# Reading a minibinder's interface with a nucleotidyl transferase domain

The surface this binder covers spans helices, strands and loops, mixing charged side chains with nonpolar patches. It belongs to a polymerase nucleotidyl transferase domain-containing protein from unclassified Bacteroidota.

Target sequence, possibly a single domain: MRIFDLIVILTLESKDKILNQIRTSVLEILPGSEIILFGSRARNDADDSSDYDLLIILNSSLHSAERLKFQALIRKKLAVQNILADIIVQSRSDIELKKNLPGHIVRSALKEGVSV

Starting minibinder, 94 residues: SERRRFLRIVRRIERKFRRRIRRFRRERGEEGEEDERLERRVRRILGRQLARIVRAFQNGELSLIDAIVAAQLVIDRAFEEIESRPGGQRAFLN

In silico complex, binder last:
């Protein structure tokens, strides 16, 4: 096995590990949520410095203040693990309304996102 | 150093803010001088709030993690107002 093959294998294993850390951290704070990765990391055009863009979908409605609170809590839990993430928490009902708002980031997340 | 790492993270947050504003403008079809005025006003308001967080971190009043989370929250609050309204910039900028 050549050194370059080992570097590629270790790099791929590191990416899977980070996604598992994200899933575990999010589900500890918001059990039952669905997690969508979008942005450059979903498109595979990210560099190592790129953030993880995450849409987190809840079945229950929350007020914006509570959604922002969970966004901050999840960011803190990930930042402690050296994972920089941009977190958007939305209920399914929020998504149904906001997917029709021009320019809302939820539209991009639904178009290009992949399940985590 | 933590200071250098934090400043790098703040620059990343600012770049992400710019990309999201550009996407917002593109999908709404807004162009020209009004788009530039919006961007300048938003940058001025958010820059002031981010500068306060940077100073608090430099003065030892915030930990690195708390400063990062606070900076991201400033951006989150801004976009909650801007993106959720048909004329969203009006409410945030007034």
């Amino acid at each position: 096995m050549r050194i370059f093959d080992l570097i590629v294998i270790l790099t791929l294993e590191s990416k899977d590990k980070i996604l598992n850390q994200i899933r575990t951290s999010v589900l500890e704070i918001l059990p039952g949520s669905e997690i969508i990765l979008f942005g450059s990391r979903a498109r595979n055009d990210a560099d190592d410095s790129s953030d993880y863009d995450l849409l987190i979908i809840l079945n229950s409605s929350l007020h914006s203040a509570e959604r922002l609170k969970f966004q901050a809590l999840i960011r803190k839990k990930l930042a402690v693990q050296n994972i920089l993430a941009d977190i958007i928490v939305q209920s399914r009902s929020d998504i149904e309304l906001k997917k029709n708002l021009p320019g809302h980031i939820v539209r991009s997340a639904l178009k290009e996102g992949v399940s985590v | 150093s933590e200071r250098r790492r934090f400043l790098r993270i703040v620059r990343r947050i600012e770049r992400k803010f710019r990309r999201r504003i550009r996407r917002f403008r593109r999908e709404r079809g807004e162009e020209g001088e009004e788009d530039e005025r919006l961007e300048r006003r938003v940058r001025r308001i958010l820059g002031r709030q981010l500068a306060r967080i940077v100073r608090a971190f430099q003065n030892g009043e915030l930990s690195l993690i708390d400063a990062i989370v606070a900076a991201q929250l400033v951006i989150d609050r801004a976009f909650e107002e801007i993106e959720s309204r048909p004329g969203g910039q009006r409410a945030f900028l007034n």

All structures and outcomes here come from computation, and none from experiment. Each round applies substitutions to the parent, the best design up to that point. Substituted residues always belong to the binder, which meets the target through helices 1 and 3.

## The rim and the N-terminus

Round 1. What follows from E27->Q with D66->E?

Prediction: The variant ranks far lower than the parent. In the parent, E27 on helix 1 hydrogen-bonds to the backbone of target G103 and pairs with target R107, while D66 on helix 3 pairs with target K76. The variant cannot be placed reliably, so its contacts cannot show whether the lost charge or the longer acid is responsible.

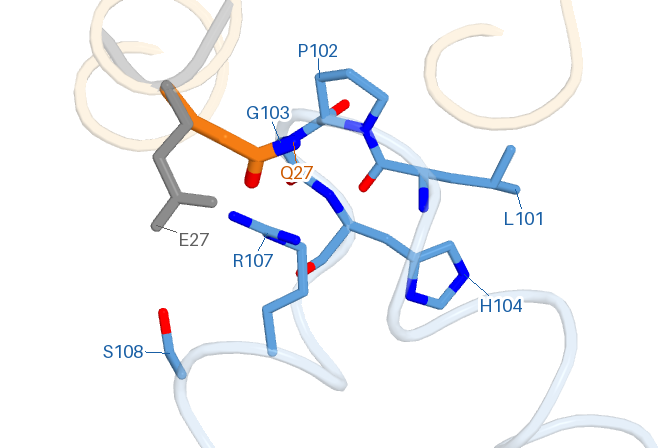
E27->Q is overlaid on the parent's pose near target L101, P102, G103, H104, R107 and S108, with the old side chain gray, the new one orange and target residues blue. Only one of the repeated predictions is pictured each time, with dashes for its possible hydrogen bonds; a bond that most other predictions lack is treated as absent in the text.

Round 2. How does the design respond to S1->N and R3->L?

Prediction: Computed binding stays about level, and the parent is kept. Neither N-terminal position holds a lasting contact with the target, before or after.

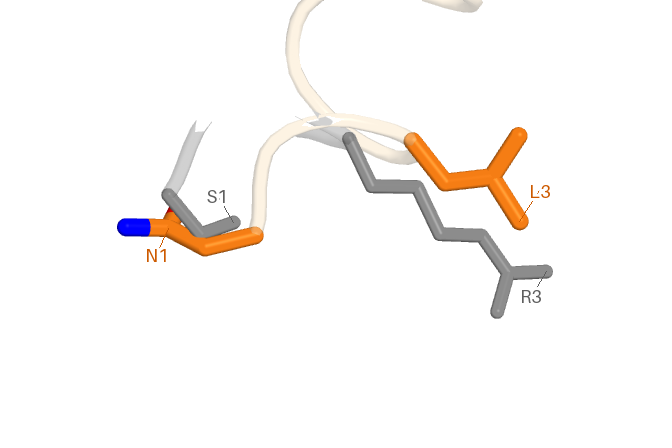
S1->N and R3->L are shown, with no target residue near enough to draw.

## The end of helix 3 and the face of helix 1

Round 3. Where do R28->M and E80->I leave the design?

Prediction: It scores below the parent. R28 rests against target P102, which methionine only grazes. Isoleucine at 80 reaches target L68 but gives up the salt bridge to target R67, and binder F24 loses its contact with target G103. The new nonpolar contact apparently cannot offset these losses.

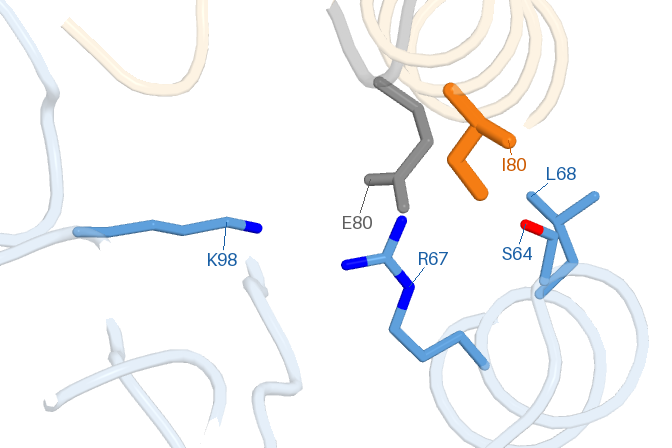
E80->I is shown with target S64, R67, L68 and K98.

Round 4. What is the effect of L7->R and S84->D?

Prediction: The modelled interface improves, and this variant becomes the parent. S84, on helix 3, only brushes the target, whereas aspartate forms salt bridges with target R67 and K98 and a hydrogen bond with target H104. Binder E80 also gains a hydrogen bond to target S64. Position 7 makes no steady contact either way, so an acid meeting a basic patch is a plausible explanation, though neither substitution is tested alone.

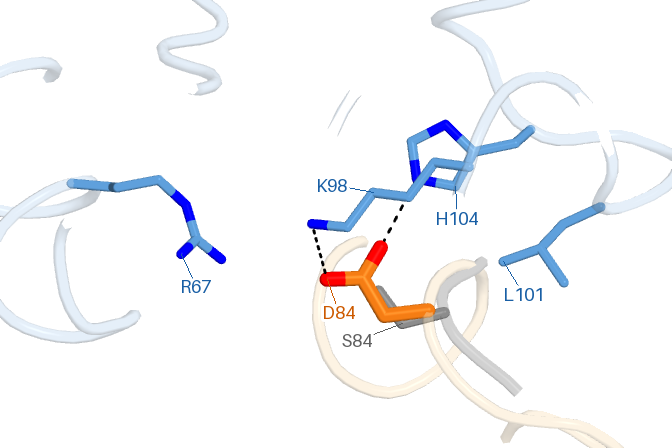
S84->D is shown with target R67, K98, L101 and H104.

Round 5. How do K16->Y, F24->L, E83->K and D84->F fare together?

Prediction: By the model, the variant is much less likely to bind. On helix 1, K16 pairs with the target's acidic D51, D53 and D86; neutral tyrosine instead hydrogen-bonds to target R75. The other substituted positions lose their hold on the target, including G103, H104 and K98, and the binder shifts. Lost charge pairing probably contributes.

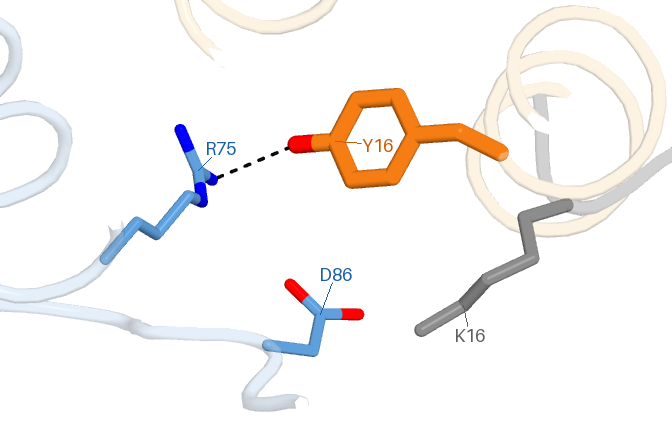
K16->Y appears near target R75 and D86, with the parent overlaid on the new pose.

Round 6. What happens with R23->L and E27->D?

Prediction: Computed binding goes down. Leucine cannot make the hydrogen bond that R23 donates to target S108. Aspartate at 27 keeps the contacts with target G103 and adds a salt bridge to target R107, which points toward position 23 without isolating it.

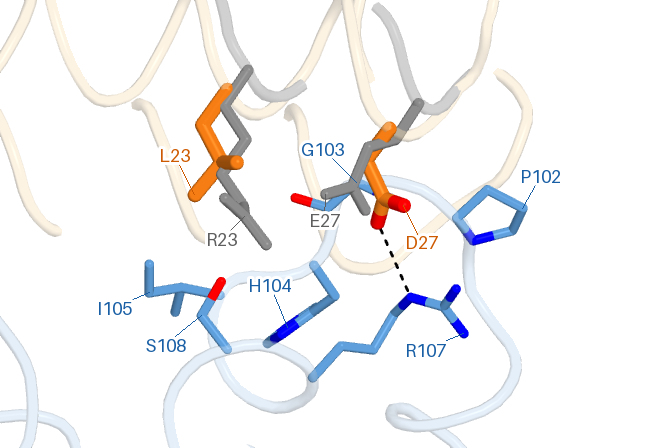
R23->L and E27->D are shown with target P102, G103, H104, I105, R107 and S108.

Round 7. How does D76->K with E83->I compare with the parent?

Prediction: It scores far below, and no dependable binding arrangement emerges. In the parent, D76 on helix 3 bonds with target Q71 and R75, and E83 accepts a hydrogen bond from the backbone of target I105. Lysine might repel that arginine, and an isoleucine side chain cannot hydrogen-bond.

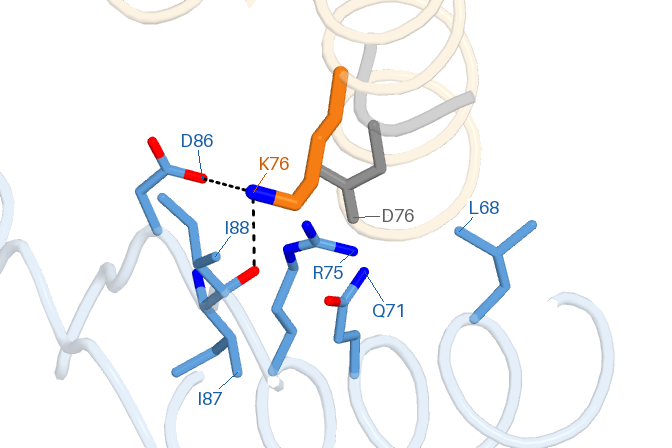
D76->K is shown with target L68, Q71, R75, D86, I87 and I88.

Round 8. What comes of R23->N and E27->W?

Prediction: The modelled interface deteriorates sharply. The shorter asparagine loses the bond to target S108, and tryptophan lies against target L101 and P102 instead of bonding to G103. Binder F24, R28 and E83 lose packing on this same target loop, and binder D76 ends up near the like-charged target D86. The bulky ring may disturb how the binder sits.

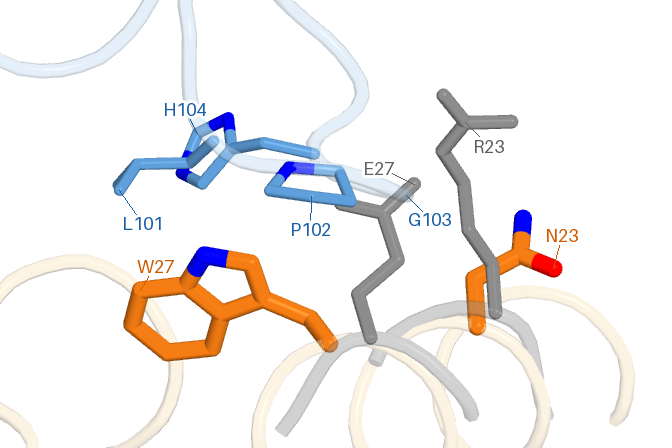
R23->N and E27->W appear near target L101, P102, G103 and H104, with the parent overlaid on the new pose.

## The target's acidic cluster and the helix bearing R67

Round 9. What do I9->P, K16->R, R77->Q and E83->M do?

Prediction: Together they rank far lower. Proline, which tends to disrupt helices, loses the contact of I9 with target L84. Arginine at 16 keeps a salt bridge only to target D51 and approaches the positive target R75. Q77 settles against target L68, but M83 loses the backbone bond to target I105. Binder R19 and R20 take up the vacated acids, evidently without making up the difference.

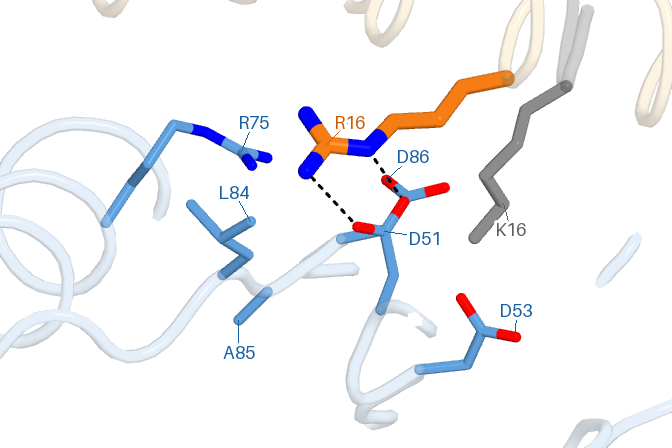
K16->R is shown with target D51, D53, R75, L84, A85 and D86.

Round 10. How does the design fare with R12->D and L73->F?

Prediction: It is less likely to bind, by the model. R12 on helix 1 forms a salt bridge with target D51, while aspartate, carrying the same charge as that partner, makes no stable contact. Phenylalanine at 73 on helix 3 meets target L68 more fully than leucine does, seemingly without compensating.

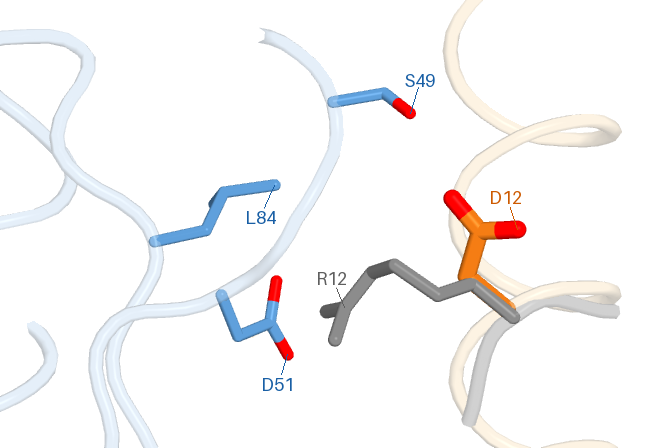
R12->D is shown with target S49, D51 and L84.

Round 11. What results from R12->S and E80->Q?

Prediction: Computed binding drops steeply. Serine loses the link to target D51. Glutamine stays against target S64 and L68 but has no charge to pair with target R67, and binder K16 also loses its bridge to target D86. Polarity alone seems a poor replacement for charge in this pair.

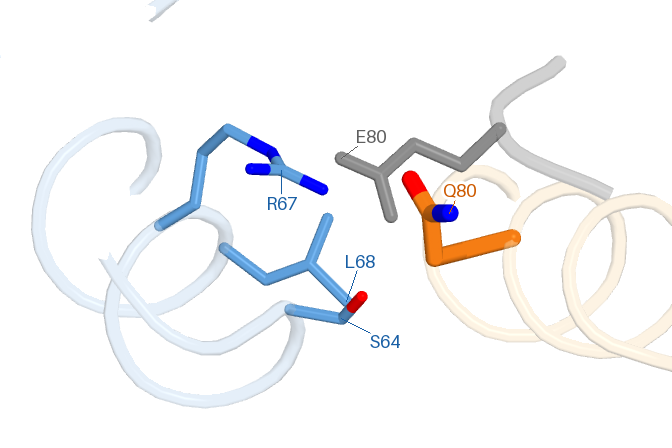
E80->Q is shown with target S64, R67 and L68.

Round 12. Where does a variant with E83->M and D84->H rank?

Prediction: It falls far below the parent. Methionine still touches target H104 but loses the backbone bond to target I105, and histidine keeps none of the links from D84 to target R67, K98 and H104. This suggests that the patch prefers carboxylates, which offer both negative charge and hydrogen-bond acceptors.

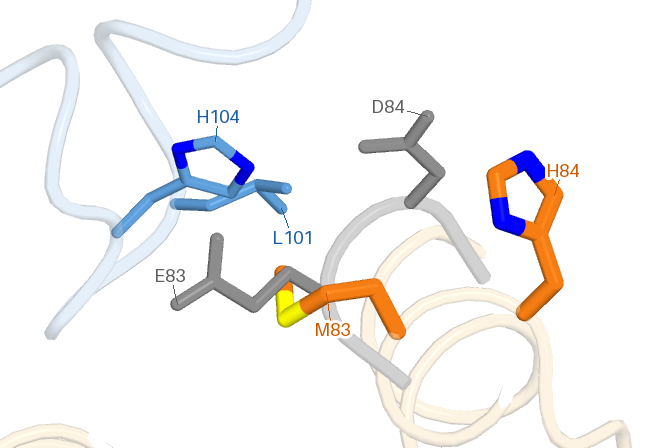
E83->M and D84->H appear near target L101 and H104, with the parent overlaid on the new pose.

Round 13. What changes with K16->I and E80->S?

Prediction: The modelled interface deteriorates. Isoleucine leaves the target's acidic cluster, and serine keeps only the hydrogen bond to target S64, losing target R67 and L68. The binder shifts, and its R15 and R19 now pair with the cluster, which may cushion the loss.

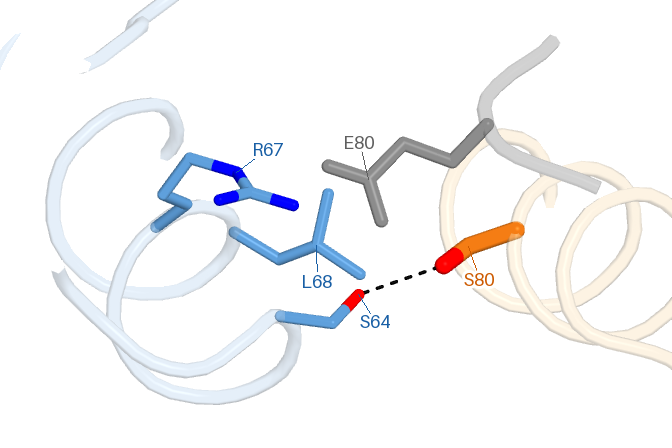
E80->S is shown with target S64, R67 and L68.

Round 14. How do E27->A and D76->E affect the design?

Prediction: They make it much less likely to bind, by the model. Alanine loses the hydrogen bond to target G103. Glutamate preserves the charge at 76 yet only skims target Q71 and R75, where aspartate bonds to both, so length may matter alongside charge.

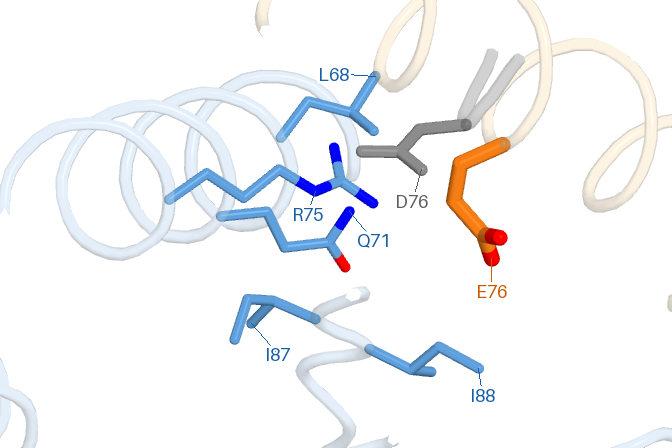
D76->E is shown with target L68, Q71, R75, I87 and I88.

## The binder's framework and the middle of helix 3

Round 15. What follows from S1->N, E2->D, E31->G and I75->V?

Prediction: The variant ranks higher and becomes the parent. None of these positions, at the N-terminus, in a loop and on helix 3, steadily touches the target before or after. Binder D84 even loses its salt bridge to target R67, so the contacts do not explain the gain.

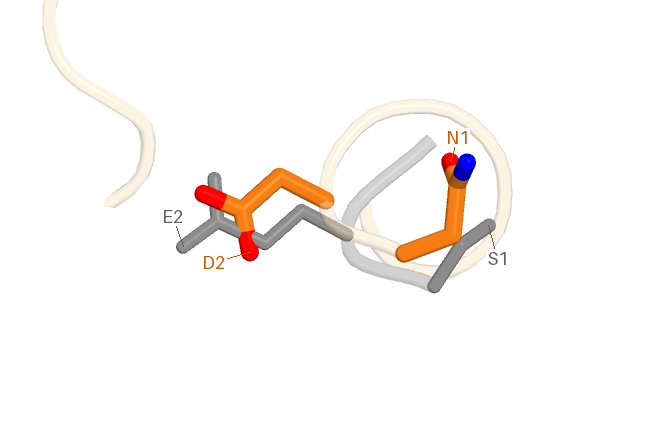
S1->N and E2->D are shown, with no target residue near enough to draw.

Round 16. What is the effect of Q49->R and L73->F?

Prediction: Computed binding goes down, and the parent stays. Position 49 on helix 2 has no regular partner in either form, and both residues at 73 lie against target L68. Binder D84 regains target R67, but binder E83 loses its backbone bond to target I105. The larger ring may nudge helix 3, though it is never tested alone.

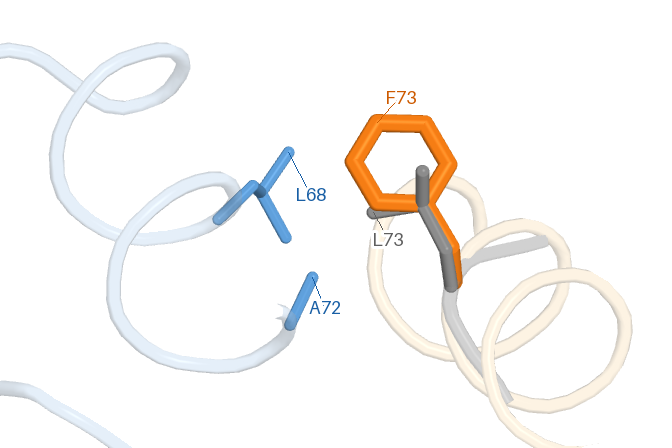
L73->F is shown with target L68 and A72.

## The whole interface

The best design comes from round 15 and ranks above the start, with a confidently predicted interface. It carries L7->R and S84->D from round 4, plus S1->N, E2->D, E31->G and I75->V.

Final sequence: NDRRRFRRIVRRIERKFRRRIRRFRRERGEGGEEDERLERRVRRILGRQLARIVRAFQNGELSLIDAIVAAQLVVDRAFEEIEDRPGGQRAFLN

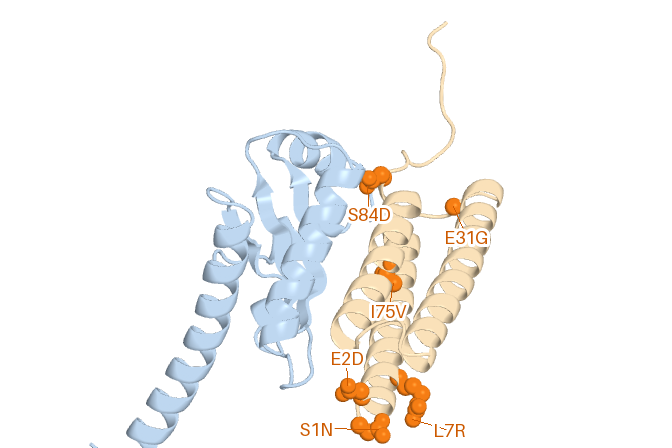
The final complex shows the target in pale blue and the binder in pale orange, with side chains that differ from the start as orange spheres.

The predictions favor a binder that mirrors the target's charges, although every preference is inferred from combined substitutions. On helix 1, they favor R12 and K16 facing the target's acidic cluster of D51, D53 and D86, a long hydrogen-bond donor at 23 for target S108, and glutamate at 27 beside target G103.

On helix 3, they favor acids: the short D76 for target Q71 and R75, E80 for target S64 and R67, E83 for the backbone of target I105, and D84 for target K98 and H104. Modest nonpolar side chains complete the modelled fit, with I9 on target L84, I65 on target A79 and V80, V69 on target A72, and L73 on target L68.

The predictions weigh against neutralizing or reversing the paired charges, placing proline in helix 1, and putting large rings at 27 or 73. Even substitutions that keep the charge at 16 or 76 deserve caution, because this target appears to need the right reach as well as the right charge.